Scientist: The starting design is a 113-residue nanobody: QVQLVESGGGLVQPGRSLRLSCAASGYILSYYGTAWYRQAPGKQRELVASINYDGTINYADSVKGRFTISRDNGKNTVYLQMNSLKPEDTAVYYCNVGRRIYWGQGTQVTVSS

Its target is a WSC domain-containing protein from Psathyrellaceae, possibly just one domain: MTIEKCIASCDAAEYKYAGLEFGNCDSVIQEPGAEVEATDCAMTCTGNANQTCGGPSRLNIFDSGRPAPQTVQALEVATGTWNYTGCYTDTAAGRTLSFGINIPGGATVESCTAACTASSAGPFPLSGVENRNECWCGHELGETADLVAHEQCRGVCTADHSQFCGNANRISVYTFTPSAEPPAPVCQSGKVSNFTLVAEYKEPEEGGPTSVNLKVVAVEMASNVVWTILSVCFWPYRC

Here is the predicted structure of the unmutated complex.
Amino acid sequence: MTIEKCIASCDAAEYKYAGLEFGNCDSVIQEPGAEVEATDCAMTCTGNANQTCGGPSRLNIFDSGRPAPQTVQALEVATGTWNYTGCYTDTAAGRTLSFGINIPGGATVESCTAACTASSAGPFPLSGVENRNECWCGHELGETADLVAHEQCRGVCTADHSQFCGNANRISVYTFTPSAEPPAPVCQSGKVSNFTLVAEYKEPEEGGPTSVNLKVVAVEMASNVVWTILSVCFWPYRC
Amino acid sequence: QVQLVESGGGLVQPGRSLRLSCAASGYILSYYGTAWYRQAPGKQRELVASINYDGTINYADSVKGRFTISRDNGKNTVYLQMNSLKPEDTAVYYCNVGRRIYWGQGTQVTVSS
Repeated sequence: MTIEKCIASCDAAEYKYAGLEFGNCDSVIQEPGAEVEATDCAMTCTGNANQTCGGPSRLNIFDSGRPAPQTVQALEVATGTWNYTGCYTDTAAGRTLSFGINIPGGATVESCTAACTASSAGPFPLSGVENRNECWCGHELGETADLVAHEQCRGVCTADHSQFCGNANRISVYTFTPSAEPPAPVCQSGKVSNFTLVAEYKEPEEGGPTSVNLKVVAVEMASNVVWTILSVCFWPYRC
Repeated sequence: QVQLVESGGGLVQPGRSLRLSCAASGYILSYYGTAWYRQAPGKQRELVASINYDGTINYADSVKGRFTISRDNGKNTVYLQMNSLKPEDTAVYYCNVGRRIYWGQGTQVTVSS
């Protein structure tokens, strides 16, 4: 590894900073620490012994002049706005958002919020980016989620080096504020085996022990009206 | 920009009923679970009733059979019907949407003979 190879690699990937530590190249994913003496960064580079490539827990840092990465504060989409809500703790034992989505190439705030909206398990009104490339979705914050300082979520997104995507065990959470009524649920119409849709009903009020969140579908089978298809269009806002 | 406005609180005698309402701005109830919490003086805030995002309803043991949570997505409003009120039900009642995300300002319920 040489300084030139590290700078070229980080610049081609559009990082602001290139760092060298122990002869290794790092894309600096956080603001640099305190400046130290040049003698603290005196380890030779493996690819050129005339160059210094940092030291133990010490980085030589080169600045590309690119704008600093930022936390995306808001993202406007056709149906509303995703707003940054904060940096939260997250662990495998106590997930802050429970639904993971794999995004090829790594998540960005844009791709994660879009994926959480479009998911067949959703739409999810909460999105979170974590560990520089992960996307998580949910309907509520987990019980163990604690708000922490924003600085703990300054991991640069691997897929977009202009923005932050949380950090290790730190999730940047985005909350959806709708600006339009969600589309009316589209009930599955037509036949289910030997059953035919004959009617749709809308509940006057959702919830409560005397009311149920359903769209009652009357079905006929051969000689009887025997089965209500209560579950066909039952799940929230599907019917 | 999201607002939750509770109403329907007041002073009532034991055994009487009240209906609390929480009006939500926008279409937020279409996306989030809802709940009512209460906080009596000197006590921690406690869950009273909830409707999860999937429509599942839960009640605290102390209110089961007396209180009913419901919502009307067309009016973007969540309700708490409180029957057979007891002095122990005296508290500030809070509307909550999205668990710890959106809170109302609270409405006082006082049950006193």

How does the nanobody sit?

Colleague: It has no reliable placement on the target. All structures and binding changes here are computed predictions, not observations. Numbering runs sequentially along each chain, not by an antibody scheme.

Scientist: Take Asp54Leu with Ile57Thr, in the binder's CDR2, where neither has a known contact. Keep, cut, or indifferent?

Colleague: Cut; predicted binding worsens. The variant doesn't settle on the target either, so contacts can't say why.

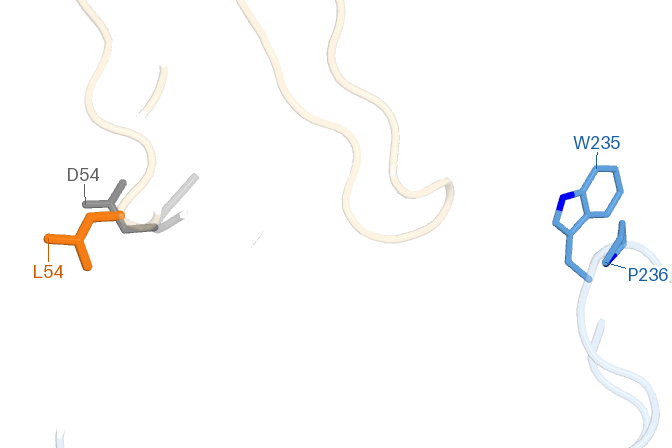
Asp54Leu near target Trp235 and Pro236, with the old side chain gray, the new one orange and target residues blue. Each close-up shows one of several predicted models, with close polar atoms joined by dashes; the text counts only contacts that most of the models share.

Scientist: With Tyr32Glu in CDR1 and Arg99Pro in CDR3, also without known partners, does the binder become less sticky?

Colleague: Yes, it is predicted to be less sticky, and its placement remains uncertain.

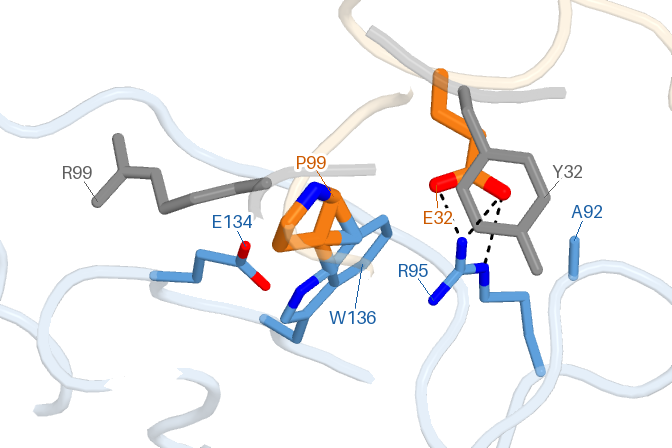
Tyr32Glu and Arg99Pro, with the old binder overlaid on the new pose, near target Ala92, Arg95, Glu134 and Trp136.

Scientist: Tyr53Asn and Gly55Arg in CDR2, plus Gly98Arg in CDR3, again have no established contacts to lose. Binding up, down, or flat?

Colleague: Down, in the prediction, with no dependable interface to interpret. The starting sequence remains the working design.

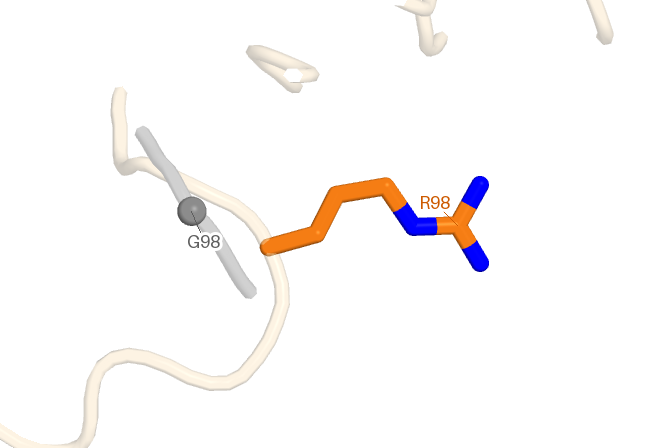
Gly98Arg, with the old binder overlaid on the new pose and no target residue close enough to draw.

Scientist: If we swap in Tyr31Leu in CDR1 and Ile101Leu in CDR3, neither with a known partner, does the binder hold on any differently?

Colleague: Yes, it is predicted to hold better, and a defined pose emerges. Leu31 rests on target Pro125 and makes a backbone hydrogen bond to target His139, while Leu101 lies against target Leu126 and Leu141. Leucine probably suits these nonpolar surfaces, though the credit belongs to the pair. This becomes the working design.

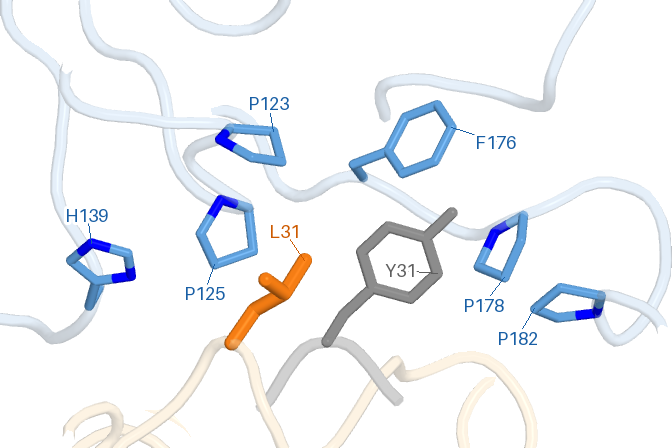
Tyr31Leu among target Pro123, Pro125, His139, Phe176 and Pro178.

Scientist: Consider Tyr53Leu, Gly98Asp and Arg100Leu. Tyr53 leans on target His139, and Gly98 pairs backbones with target Leu141. Arg100 lies along target Leu141, Glu143 and Ala145 and forms a salt bridge with target Asp146. Does the variant retain less affinity?

Colleague: Yes, far less is predicted, and the pose dissolves. Removing a positive charge and adding a negative one beside an acidic loop is a plausible cause.

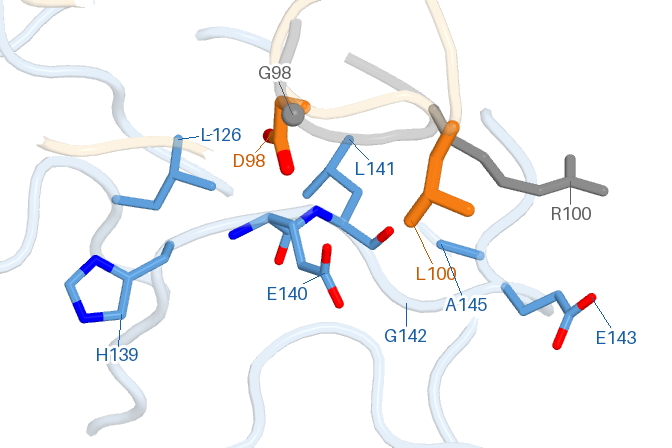
Arg100Leu and Gly98Asp, overlaid on the earlier pose, beside the target stretch from His139 to Glu143 and Ala145.

Scientist: In CDR1, Ile28 touches target Pro178, and Tyr32 covers target Pro125 and Leu126. Would Ile28Pro with Tyr32Leu strengthen binding?

Colleague: No, it is expected to weaken. Both new residues keep those partners, but binder Leu31 moves from target Pro125 to Pro178 and loses its hydrogen bond. Despite contacts gained elsewhere, the rearranged loop seems to fit less well.

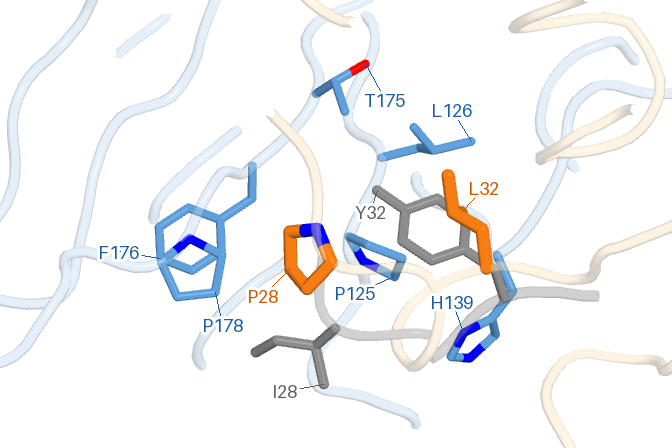
Tyr32Leu and Ile28Pro near target Pro125, Leu126, Phe176 and Pro178.

Scientist: Give me a call on Tyr32Glu alone, replacing that ring on target Pro125 and Leu126. Keep, cut, or indifferent?

Colleague: Cut; predicted binding worsens sharply, and no stable placement survives. Burying a carboxylate against nonpolar side chains is probably too costly.

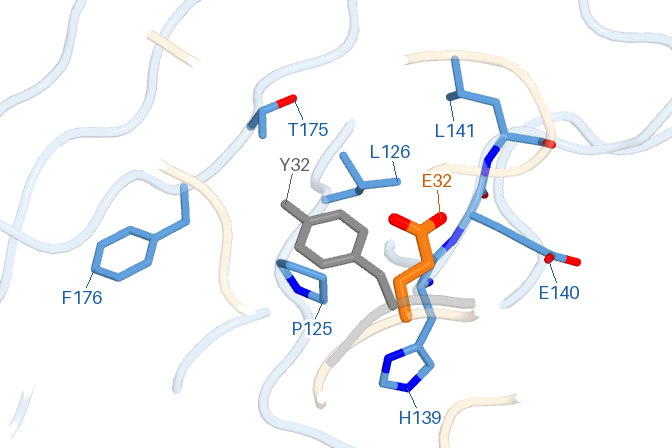
Tyr32Glu, overlaid on the earlier pose, near target Pro125, Leu126, His139 and Glu140.

Scientist: Leu31 touches target Pro125, and both it and Tyr53 contact target His139. With Leu31Phe and Tyr53Leu, is the binder less sticky?

Colleague: Yes, much less in the model, and its position becomes uncertain. A ring may crowd position 31, or the ring at 53 may be missed.

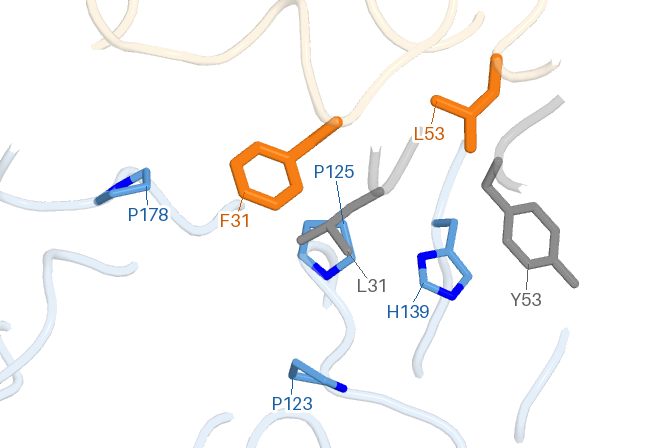
Leu31Phe and Tyr53Leu near target Pro123, Pro125, His139 and Pro178.

Scientist: Gly33, in CDR1, only grazes target His139. Up, down, or flat after Gly33Asn?

Colleague: Up, by a large predicted margin. Asn33 pairs backbones with target His139, and both hydrogen-bonds to and rests against target Glu140. Binder Arg100 also gains a backbone pairing with target Leu141. The amide likely gives the glutamate a partner that glycine couldn't supply, steadying the interface. The working design takes Asn33.

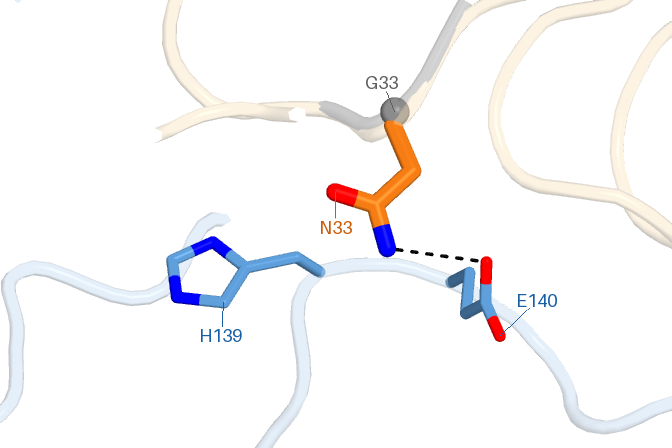
Gly33Asn, with the old binder overlaid on the new pose, beside target His139 and Glu140.

Scientist: Gly98 and Arg100 both bond to the backbone of target Leu141, and Arg100 reaches target Asp146. Do Gly98Ala and Arg100His change the hold?

Colleague: Yes, the modelled hold loosens. Ala98 keeps its backbone bond and touches target Glu140. His100 still lies along the loop but lacks the Leu141 bond and the Asp146 salt bridge, and binder Arg99 loses its bridge to target Glu143. Histidine, shorter and mostly neutral, probably can't stand in for arginine here, though alanine may contribute to the loss.

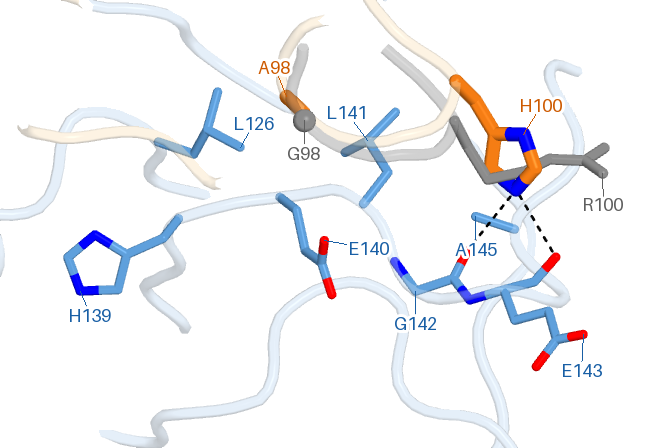
Arg100His and Gly98Ala near target Glu140, Leu141, Gly142, Glu143 and Ala145.

Scientist: Try Tyr32Phe, Asn52Asp and Tyr102Gln. Tyr32 sits on target Pro125 and Leu126, Asn52 in CDR2 has no lasting contact, and Tyr102 in CDR3 brushes target Thr175. Does this retain less affinity?

Colleague: No, it is predicted to have more. Phe32 keeps both partners, while Asp52 and Gln102 make no consistent contact. Binder Tyr27 gains target Thr175, and binder Leu101 leaves target Leu126. Shedding a hydroxyl may suit the nonpolar patch, but no mutation is isolated. All three enter the working design.

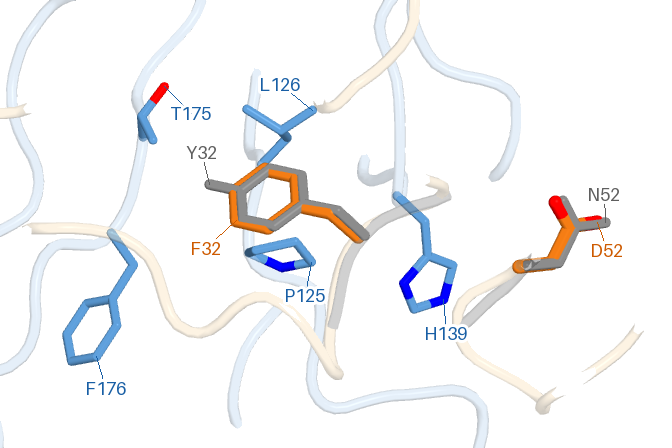
Tyr32Phe and Asn52Asp, with target Pro125, Leu126, His139, Thr175 and Phe176.

Scientist: Tyr27, in CDR1, now rests on target Thr175, and Tyr53 on target His139. Would Tyr27Val with Tyr53Leu bind more strongly?

Colleague: No, predicted binding weakens greatly. Val27 only skims the target. Leu53 still touches His139, but binder Asn33 loses its backbone bond there and its packing on target Glu140. The smaller side chains may leave CDR1 poorly braced.

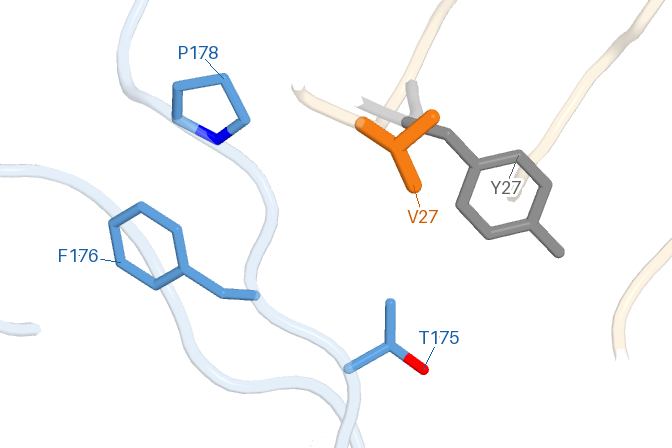
Tyr27Val near target Thr175, Phe176 and Pro178.

Scientist: Asn33Thr, Tyr53Phe and Gly98Ser alter residues holding target His139, Glu140 and Leu141. Keep, cut, or indifferent?

Colleague: Cut; predicted binding falls steeply, leaving no trustworthy pose. Threonine may be too short to replace asparagine's bond to Glu140, but the other mutations could matter too.

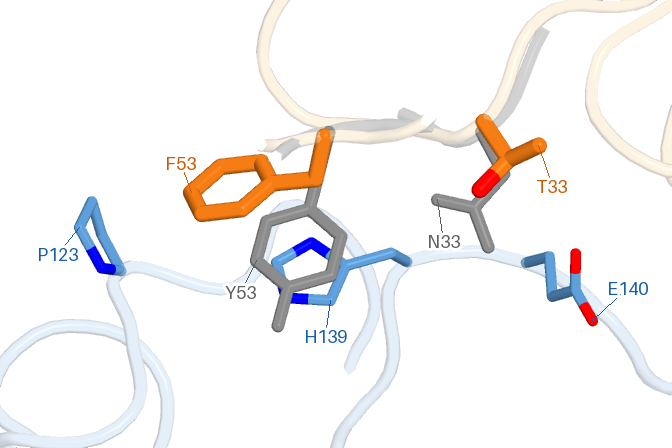
Asn33Thr and Tyr53Phe, overlaid on the earlier pose, near target Pro123, His139 and Glu140.

Scientist: Phe32 spans target Pro125 and Leu126. Does Phe32Ile make the binder less sticky?

Colleague: Yes, far less, the model predicts. Ile32 reaches only Pro125, the pose shifts, and binder Arg100 loses its backbone pairing with target Leu141. Being nonpolar appears insufficient here; a broad, flat ring probably matters.

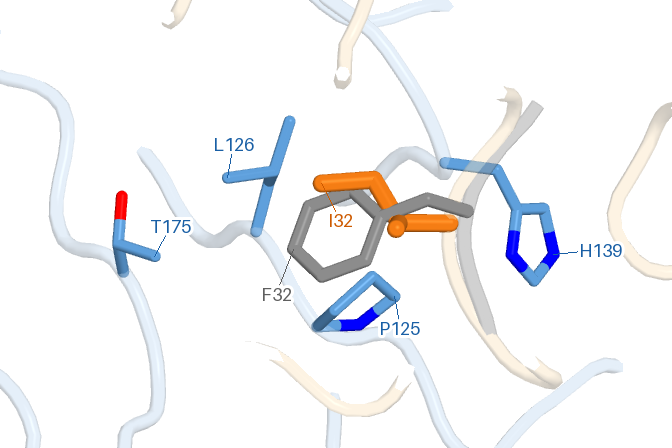
Phe32Ile near target Pro125, Leu126, His139 and Thr175.

Scientist: Asn33 bonds to target His139 and Glu140, and Arg99 forms salt bridges with target Glu140 and Glu143. Up, down, or flat after Asn33Pro with Arg99Asp?

Colleague: Far down in the prediction, with no settled pose. Proline has no backbone NH to donate, and aspartate would face two like charges. Either could explain it.

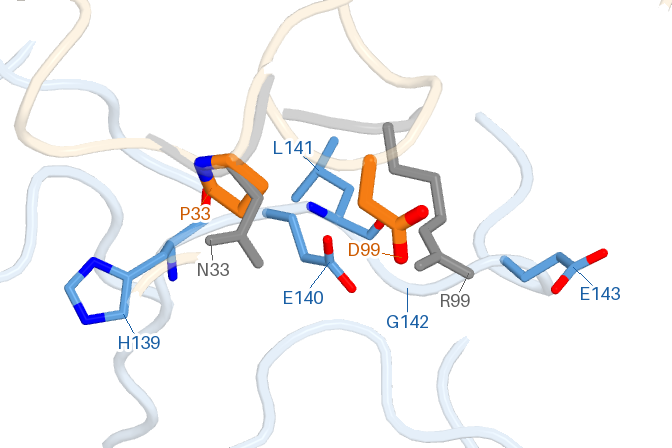
Arg99Asp and Asn33Pro, overlaid on the earlier pose, beside the target stretch from His139 to Glu143.

Scientist: Which design comes out best overall?

Colleague: The one carrying Tyr31Leu, Tyr32Phe, Gly33Asn, Asn52Asp, Ile101Leu and Tyr102Gln. It is predicted to bind far better than the start, with a confidently modelled interface: QVQLVESGGGLVQPGRSLRLSCAASGYILSLFNTAWYRQAPGKQRELVASIDYDGTINYADSVKGRFTISRDNGKNTVYLQMNSLKPEDTAVYYCNVGRRLQWGQGTQVTVSS

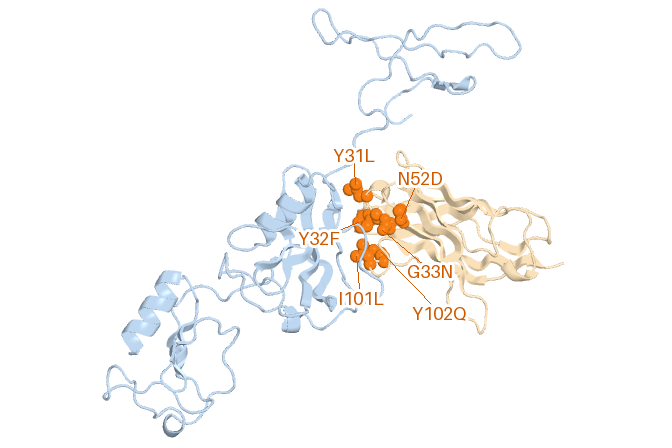
The whole final complex, with the target pale blue, the binder pale orange and side chains that differ from the start as orange spheres.

Scientist: So what does this target want from a binder?

Colleague: The predictions favor nonpolar packing beside a polar, charged grip. On the binder, they favor an aromatic ring at 32 over target Pro125 and Leu126, with leucines at 31 and 101 against target Pro125 and Leu141. Binder Tyr27 and Ile28 cover the target strand from Thr175 to Pro178.

The target's acidic loop suits binder Asn33 at His139 and Glu140, Gly98 bonded to the Leu141 backbone, and arginines at 99 and 100 facing Glu140, Glu143 and Asp146.

The clearest things to avoid are glutamate or isoleucine at 32. Replacing Tyr53, Gly98 or either arginine also always accompanies weaker predicted binding, though only ever alongside other mutations.